# Minibinder variants against the dioxygenase PhyH

The target is phytanoyl-CoA dioxygenase PhyH from Flavobacteriaceae. Its site combines strands bearing aromatic and aliphatic side chains with loops rich in polar groups and a neighbouring helix.

Target sequence: MENTDVSIEKLAQQCFHAVFKTDTDKPGFHHFYFGKNNTPLEFRTIMTTLKKELSLLSETHFSKKLSYHWLVRFDQQVNTPFHVDNAGDQSFLLLGYEPSEVESELHIADYHAFAKANDHEHIVNFTPVFKEDESLLAPFTTKLKSFNKEAYHIVIMNNSNATLPAATLGVYHKAVIVKQDFSKSRVVNSMVLNMTSEDRSFKDRQMEEKYLNTTTIST

Starting 94-residue minibinder: MKMPDLSKLDANDPEDLEELLNFFEAVENKFVKQAEEGDPSEAMDLMIQMTRKMKKKLKSDDEFFKKNPDLVQFLIDQIKKHLHSFEDFDESEV

Folding the sequences together gives this model.
């Protein structure tokens, strides 16, 4: 489904509502598609514009800005375990997928639902990489499949590793590469944002300049 | 500095464990140098802290890598993403 008719500001409000919430009734993630008429540069501009809008919403609702922990564009064809990315206690992950012929899935596990069903102590013992048998997460996992090879996608998710009052604990995510093919690329734009009171606007602008103005980097 | 390929390391081989420790030592030194020469940041401090904790665990428990290969791989992947964000790191240059 193409999302080309929706302004980035309105999309940020939808993402903020779905991800930056304080309740645990639903896992904090949101997935949407963009049209196939974007370029990689236009997509990177969408990513940074979305960060700007999300940071304004975060400042309004939590009195804290969002600042880049990292902002990278790379070829990613490695399976991962269920994990959260290493970042500040309250953090958010945006994965921007460029069109790709390499078939993959993103699995997202609702750790809050898992913890409540098994033992509330898991919430206090949360780890960046899930240490138990991953099959235990299966009842709590959403599998995002069939990434359109002609479209751009964004998945935004709560990446937090603490239950501090600004946001709930994050969701686990896992990359599943159905068939690795190094003759082709699977370009992922990974943006991790820390919720912070620190003014990092100068550093964030430097990171954006590199991200937007560097020739295409695929690793 | 060369990114390790954990699939080629033998967790029971002391030389491979030493190679892994040398990698994390080099990473820590690079991050500390960047923090001293550039703008220190919470992001850099977190990566330094995580790298130091991993080194400590690998030195204090010679079975840690064998028992926790996915944690070691996770930190290597996080280091790679961080390095790509701030520098033009080319994994083919060794």
């Amino acid at each position: 489904m193409e999302n080309t008719d929706v302004s980035i500001e309105k999309l940020a409000q939808q993402c903020f509502h779905a991800v930056f919430k304080t309740d645990t009734d639903k896992p904090g993630f949101h997935h949407f598609y963009f049209g196939k008429n974007n370029t990689p540069l236009e997509f990177r501009t969408i990513m940074t514009t979305l960060k700007k809008e999300l940071s304004l919403l975060s400042e309004t609702h939590f009195s804290k800005k969002l600042s880049y922990h990292w902002l990278v564009r790379f070829d990613q064809q490695v399976n991962t375990p269920f994990h959260v990315d290493n970042a500040g206690d309250q953090s958010f992950l945006l994965l921007g997928y460029e069109p790709s012929e390499v078939e993959s899935e993103l699995h997202i596990a609702d750790y809050h639902a898992f913890a409540k069903a098994n033992d509330h102590e898991h919430i206090v013992n949360f780890t960046p990489v899930f240490k138990e048998d991953e099959s235990l997460l299966a009842p709590f996992t959403t599998k995002l499949k069939s990434f359109n090879k002609e479209a751009y996608h964004i998945v935004i998710m709560n990446n937090s590793n603490a239950t501090l009052p600004a946001a709930t604990l994050g969701v686990y995510h896992k990359a599943v590469i159905v068939k690795q093919d190094f003759s082709k690329s699977r370009v992922v734009n990974s943006m991790v944002l820390n919720m912070t009171s620190e003014d990092r606007s100068f550093k964030d602008r430097q990171m954006e300049e590199k991200y937007l103005n560097t020739t295409t980097i695929s690793t | 500095m060369k990114m390790p390929d954990l699939s080629k390391l033998d967790a029971n081989d002391p030389e491979d464990l030493e190679e892994l420790l040398n990698f994390f030592e080099a990473v820590e030194n690079k991050f500390v140098k960047q923090a001293e020469e550039g703008d220190p940041s919470e992001a850099m401090d977190l990566m330094i802290q995580m790298t130091r904790k991993m080194k400590k665990k690998l030195k204090s428990d010679d079975e840690f890598f064998k028992k926790n290969p996915d944690l070691v791989q996770f930190l290597i992947d996080q280091i790679k993403k961080h390095l790509h964000s701030f520098e033009d790191f080319d994994e083919s240059e060794v």

The binder meets the site mainly through helices 2 and 4. Structures and effects on binding are all computed, not measured. Each step substitutes binder residues in the baseline, the best design so far.

## 1. Positions 74 and 85

With arginine in place of Phe74 and aspartate in place of Ser85, the binder is predicted to fall far below the baseline. In the baseline, Phe74 rests against target His83 and Val129, while Ser85 meets target Trp70 and hydrogen-bonds to the target's Leu71 backbone. The variant has no reliable pose and is dropped. Burying charge at either helix 4 position may be costly.

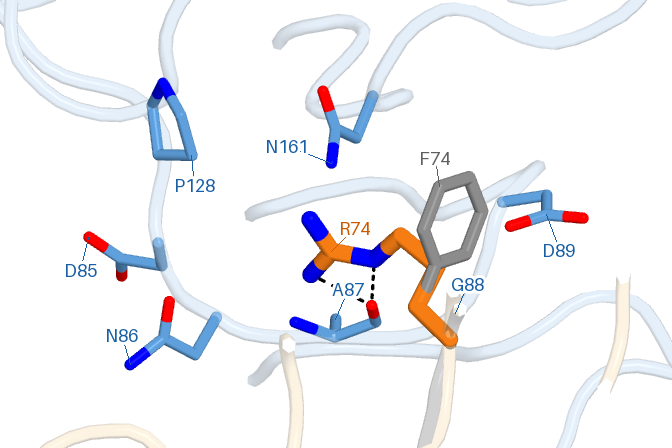
Arginine (orange) in place of Phe74 (gray), with the old binder overlaid on the new pose and target residues, including Asp85, Asn86 and Pro128, in blue. The close-ups each come from a single predicted structure, whose polar contacts are dashed; the text goes by what most predictions agree on, which may be fewer bonds.

## 2. Positions 46 and 87

Glutamine in place of Leu46 and proline in place of Glu87 appear to improve predicted binding. On helix 2, Leu46 only grazes target Asn86 and Ala87, whereas glutamine hydrogen-bonds to that asparagine. Loop position 87 trades a marginal contact with target Lys210 for packing against target Gln206. Either could explain the gain, and both are kept.

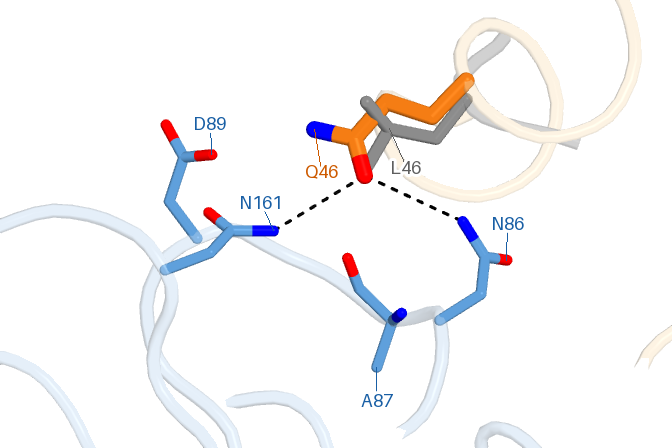
Glutamine in place of Leu46, overlaid near target Asn86, Ala87 and Asp89.

## 3. Positions 39, 82, 85 and 87

Glutamate in place of Asp39, arginine in place of His82, leucine in place of Ser85 and threonine in place of Pro87 are expected to leave binding far weaker. Contacts at stake include Asp39's salt bridge to target Arg200 and His82's hydrogen bonds to target His69 and Asn86. Larger side chains at 82 and 85 might crowd target Trp70, but no dependable pose emerges to check this. The baseline stands.

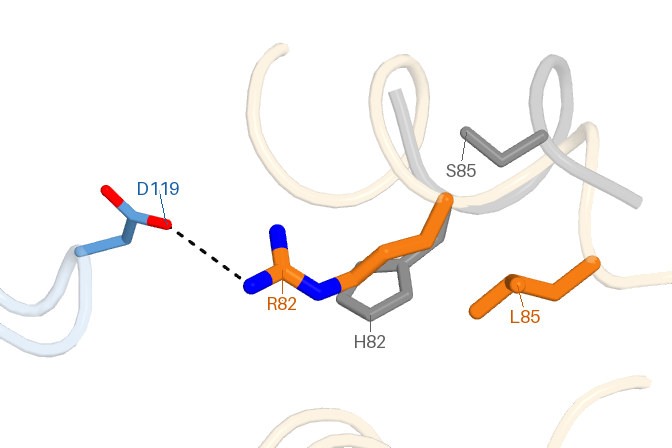
Arginine in place of His82 and leucine in place of Ser85, overlaid near target Asp119.

## 4. Positions 38, 47, 73 and 84

A binder carrying arginine in place of Gly38, glutamine in place of Met47, lysine in place of Gln73 and tryptophan in place of His84 outperforms the baseline in modelled binding. Tryptophan gives up histidine's hydrogen bond to target Ser218 but spreads across target Val72, Lys210, Thr214, Ile217 and Ser218. Arg38 brushes target Lys203, Gln47 loosens the contact with target Asn86, and position 73 stays off the interface. Pro87 also gains packing against target Met207. Broader burial may help, though no substitution is isolated. All four carry forward.

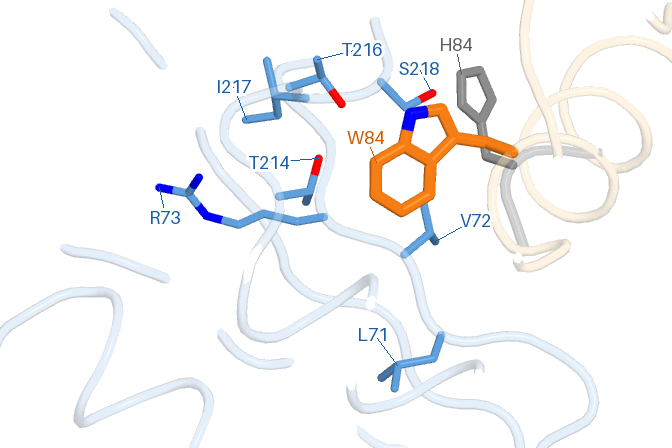
Tryptophan in place of His84, beside target Val72, Thr214, Ile217 and Ser218.

## 5. Positions 41, 78, 85 and 86

Aspartate in place of Ser41, arginine in place of Gln78, phenylalanine in place of Ser85 and aspartate in place of Phe86 appear to impair predicted binding severely. The variant cannot be placed with confidence and is set aside. Arginine may not reproduce Gln78's hydrogen bonds to target Asp85 and the target's Asn86 backbone, and phenylalanine may overfill serine's space against target Trp70 and Leu71.

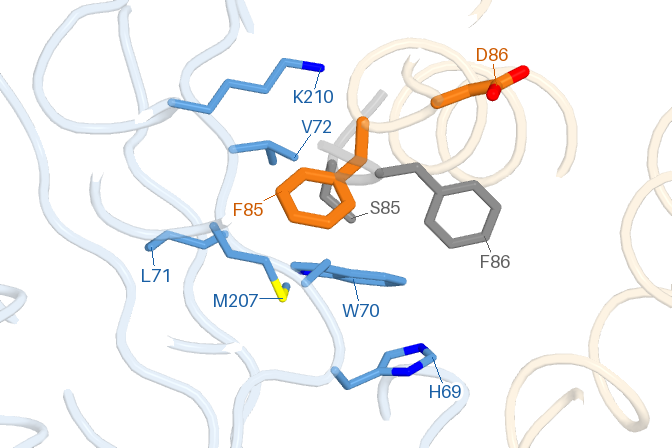
Phenylalanine in place of Ser85 and aspartate in place of Phe86, with target Trp70, Leu71 and Lys210.

## 6. Positions 46, 71, 74 and 81

Methionine in place of Gln46, arginine in place of Leu71, tyrosine in place of Phe74 and histidine in place of Lys81 are predicted to leave the binder attached far less tightly. In the baseline, Leu71 and Phe74 both cover target Val129, and Lys81 lies along target Val72 and Phe74 while hydrogen-bonding to target Gln76. Disturbing this largely nonpolar packing could explain why no convincing pose remains. None is kept.

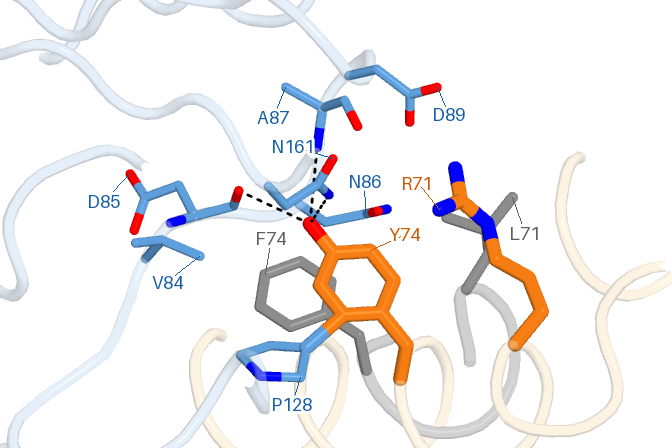
Tyrosine in place of Phe74 and arginine in place of Leu71, overlaid near target Val84, Asp85 and Pro128.

## 7. Positions 39 and 89

With glycine in place of Asp39 and tyrosine in place of Phe89, the binder greatly underperforms the baseline in computed binding. Glycine loses the salt bridge to target Arg200 and the packing against target Lys203, while either ring at 89 merely skims target Lys210. Lost charge pairing or a more flexible loop may outweigh Met50's new contact with target Asn86. The baseline is unchanged.

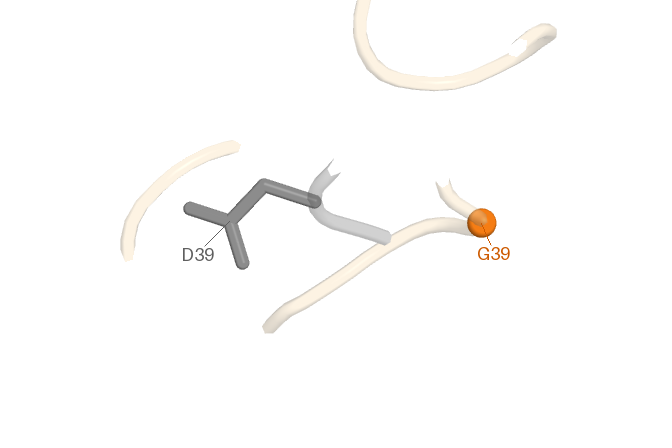
Glycine in place of Asp39, overlaid, with no target residue near enough to draw.

## 8. Positions 43, 46, 74 and 86

Glutamine in place of Ala43, aspartate in place of Gln46, isoleucine in place of Phe74 and aspartate in place of Phe86 appear to weaken modelled binding sharply. Without a trustworthy pose, reasons are tentative. Asp46 could repel target Asp89, and isoleucine may not span target Thr80, Pro81, His83 and Val129 as the phenyl ring does. The set is discarded.

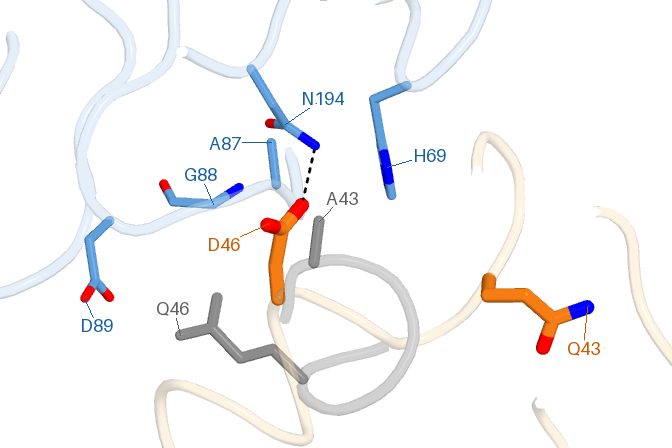
Aspartate in place of Gln46 and glutamine in place of Ala43, with target His69, Gly88 and Asp89.

## 9. Positions 39 and 71

Asparagine in place of Asp39 and phenylalanine in place of Leu71 are expected to leave binding much looser. The neutral amide loses aspartate's contacts with target Arg200 and Lys203, while Phe71 still meets target Val129. The pose shifts: Phe86 loses its backbone hydrogen bond to target Lys210, and Glu42 gains hydrogen bonds to target Thr196 and Glu198 but nears the latter's negative charge. As in step 7, the missing salt bridge is a plausible cause. Neither is retained.

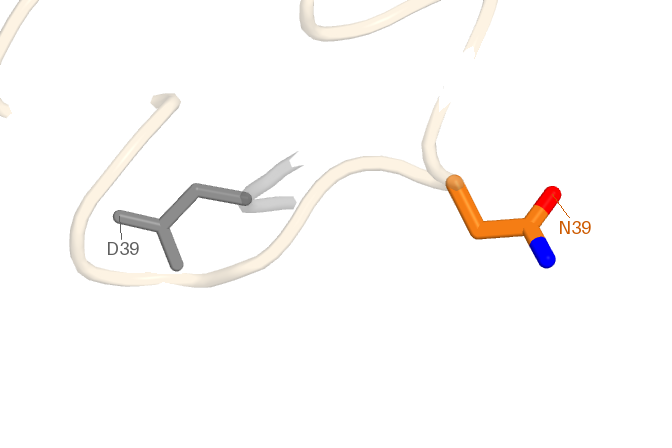
Asparagine in place of Asp39, overlaid, with no target residue within drawing range.

## 10. Positions 47 and 84

A binder carrying methionine in place of Gln47 and histidine in place of Trp84 is predicted to outperform the baseline. Both restore starting residues, and both are kept. Met47 packs against target Asn86, and His84 holds a smaller patch than tryptophan, at target Val72 and Ser218. The pose shifts, bringing Ser7 onto target Phe182 and Ala43 onto target Asn86 and Ala87. Asp39 leaves target Arg200 and Lys203, and Leu71 leaves target Val129, so these contacts and tryptophan's bulk seem dispensable in this arrangement.

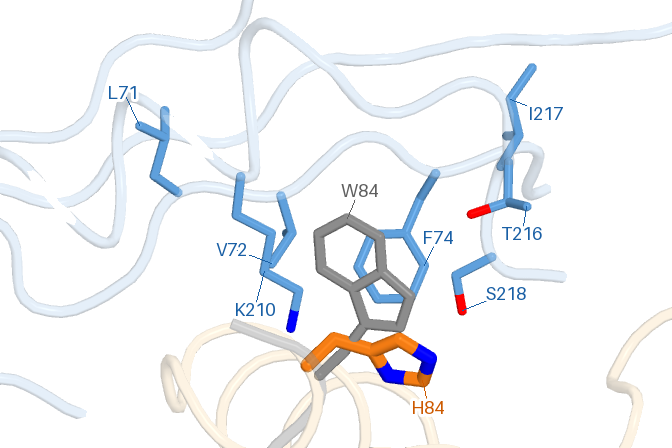
Histidine in place of Trp84, with target Val72, Lys210 and Ser218.

## 11. Positions 78 and 81

Serine in place of both Gln78 and Lys81 appears to impair computed binding heavily. Gln78 hydrogen-bonds to target Asp85, and Lys81 stretches over target Trp70, Val72 and Phe74. Serine is probably too short for either role, and the variant finds no reliable pose. Both long side chains stay.

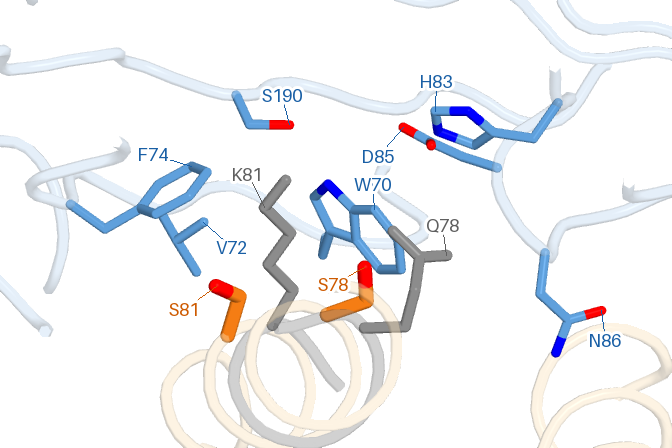
Serine in place of Lys81 and Gln78, with target Trp70, Val72, Phe74 and Asp85.

## 12. Positions 82 and 90

Glutamate in place of both His82 and Asp90 is predicted to leave the binder holding the target more tightly. His82 packs against target His69 and Trp70 and hydrogen-bonds to target Asn86; glutamate hydrogen-bonds to both target His69 and Asn86. Glu90 just reaches target Lys210, where aspartate has no lasting contact. Ala43's packing and Gln46's hydrogen bond with target Asn86 are lost. The bridging carboxylate at 82 seems the likelier contributor, though it is not tested alone. Both join the baseline.

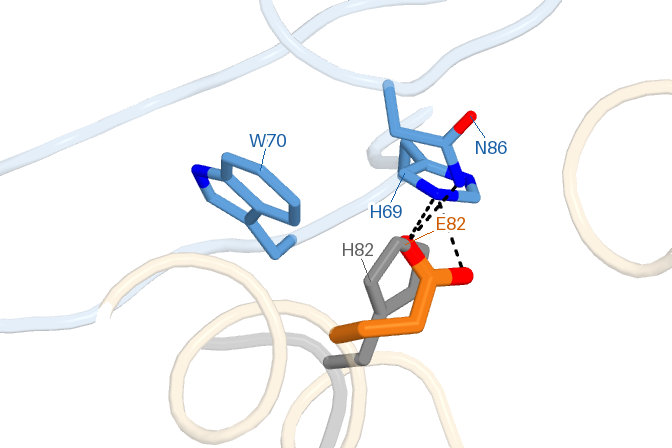
Glutamate in place of His82, with target His69, Trp70 and Asn86.

## 13. Positions 74, 78, 82 and 85

With isoleucine in place of Phe74, asparagine in place of Gln78, serine in place of Glu82 and asparagine in place of Ser85, modelled binding falls far short of the baseline. These helix 4 positions abandon their partners, including target His83, Asp85 and His69, for a different pose near target Leu41, Thr45 and Asn213. The shortened side chains may no longer reach across the original site. The variant is dropped.

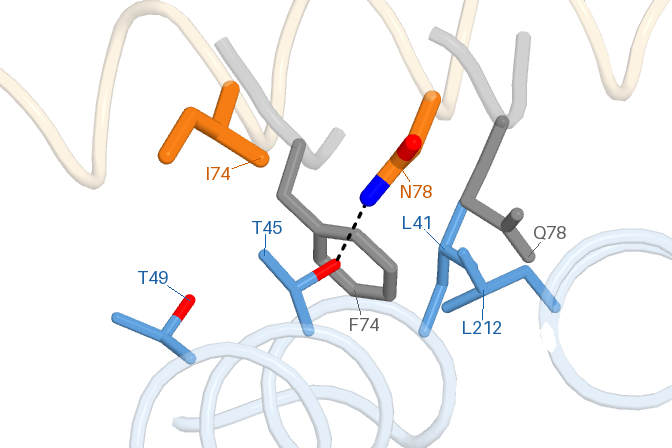
Isoleucine in place of Phe74 and asparagine in place of Gln78, overlaid near target Leu41 and Thr45.

## 14. Positions 81 and 82

Leucine in place of Lys81 and lysine in place of Glu82 appear to reduce predicted binding greatly. Leucine preserves packing against target Trp70 and Phe74 and adds target Val72. Lys82, however, loses the hydrogen bonds to target His69 and Asn86, and binder Ala43 and Met47 also lose contacts with that asparagine. This suggests the charge reversal is the larger problem. Neither carries forward.

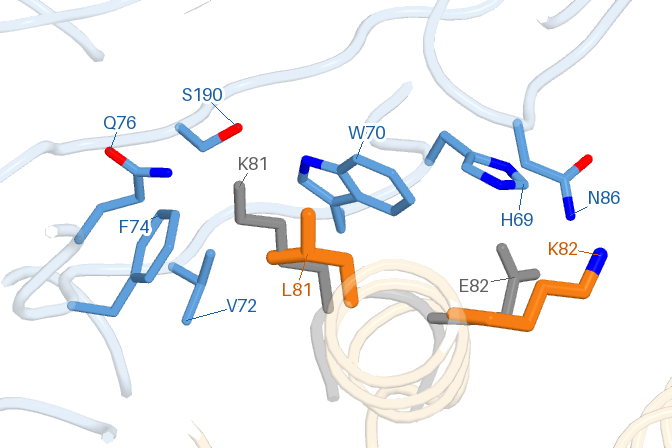
Leucine in place of Lys81 and lysine in place of Glu82, with target His69, Trp70, Phe74 and Asn86.

## 15. Positions 5, 70, 84 and 85

Leucine in place of Asp5, histidine in place of Asp70, phenylalanine in place of His84 and threonine in place of Ser85 are expected to leave binding weaker. Position 5 loses a faint contact with target Thr219, and position 70 still grazes target Asn79. Phe84 adds target Phe74 and Ser218 to its packing, while position 85 moves from target His69 to target Trp70. Phe89 loses its backbone hydrogen bond to target Lys210, but these mixed changes do not clearly explain the decline. The baseline holds.

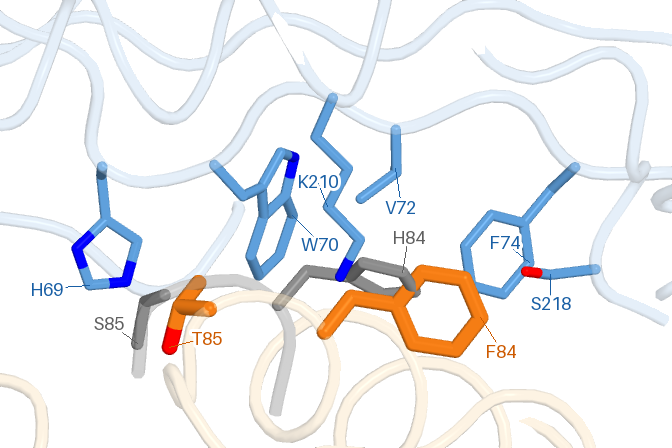
Phenylalanine in place of His84 and threonine in place of Ser85, with target Trp70, Val72, Phe74 and Ser218.

## The best design and what the target favors

The step 12 design is best overall, with predicted binding far better than the start. It differs by Arg38, Gln46, Lys73, Glu82, Pro87 and Glu90.

Final sequence: MKMPDLSKLDANDPEDLEELLNFFEAVENKFVKQAEERDPSEAMDQMIQMTRKMKKKLKSDDEFFKKNPDLVKFLIDQIKKELHSFPDFEESEV

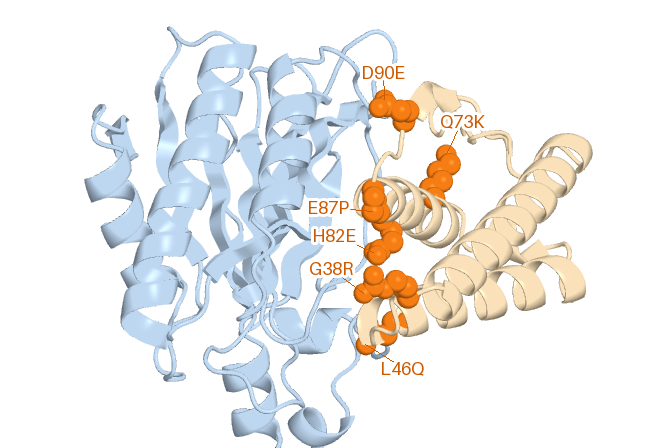
The final complex, with the target pale blue, the binder pale orange and side chains that differ from the start as orange spheres.

The predictions favor an interface carried by binder helix 4, although every preference is inferred from grouped substitutions. They favor phenylalanine at 74 against target Pro81, His83 and Val129, glutamine at 78 to reach target Asp85, and a long side chain at 81 across target Trp70 and Phe74. Position 82 suits a hydrogen-bond acceptor such as glutamate between target His69 and Asn86, while histidine at 84 and a small serine at 85 suffice. On helix 2, Ala43 and Met47 support the target's Asn86 loop.

The predictions discourage replacing the phenyl ring at 74, shortening 78, putting positive charge at 82 or enlarging 85. Asp39 seems worth preserving in poses where it pairs with target Arg200, and extra packing alone does not ensure better predicted binding.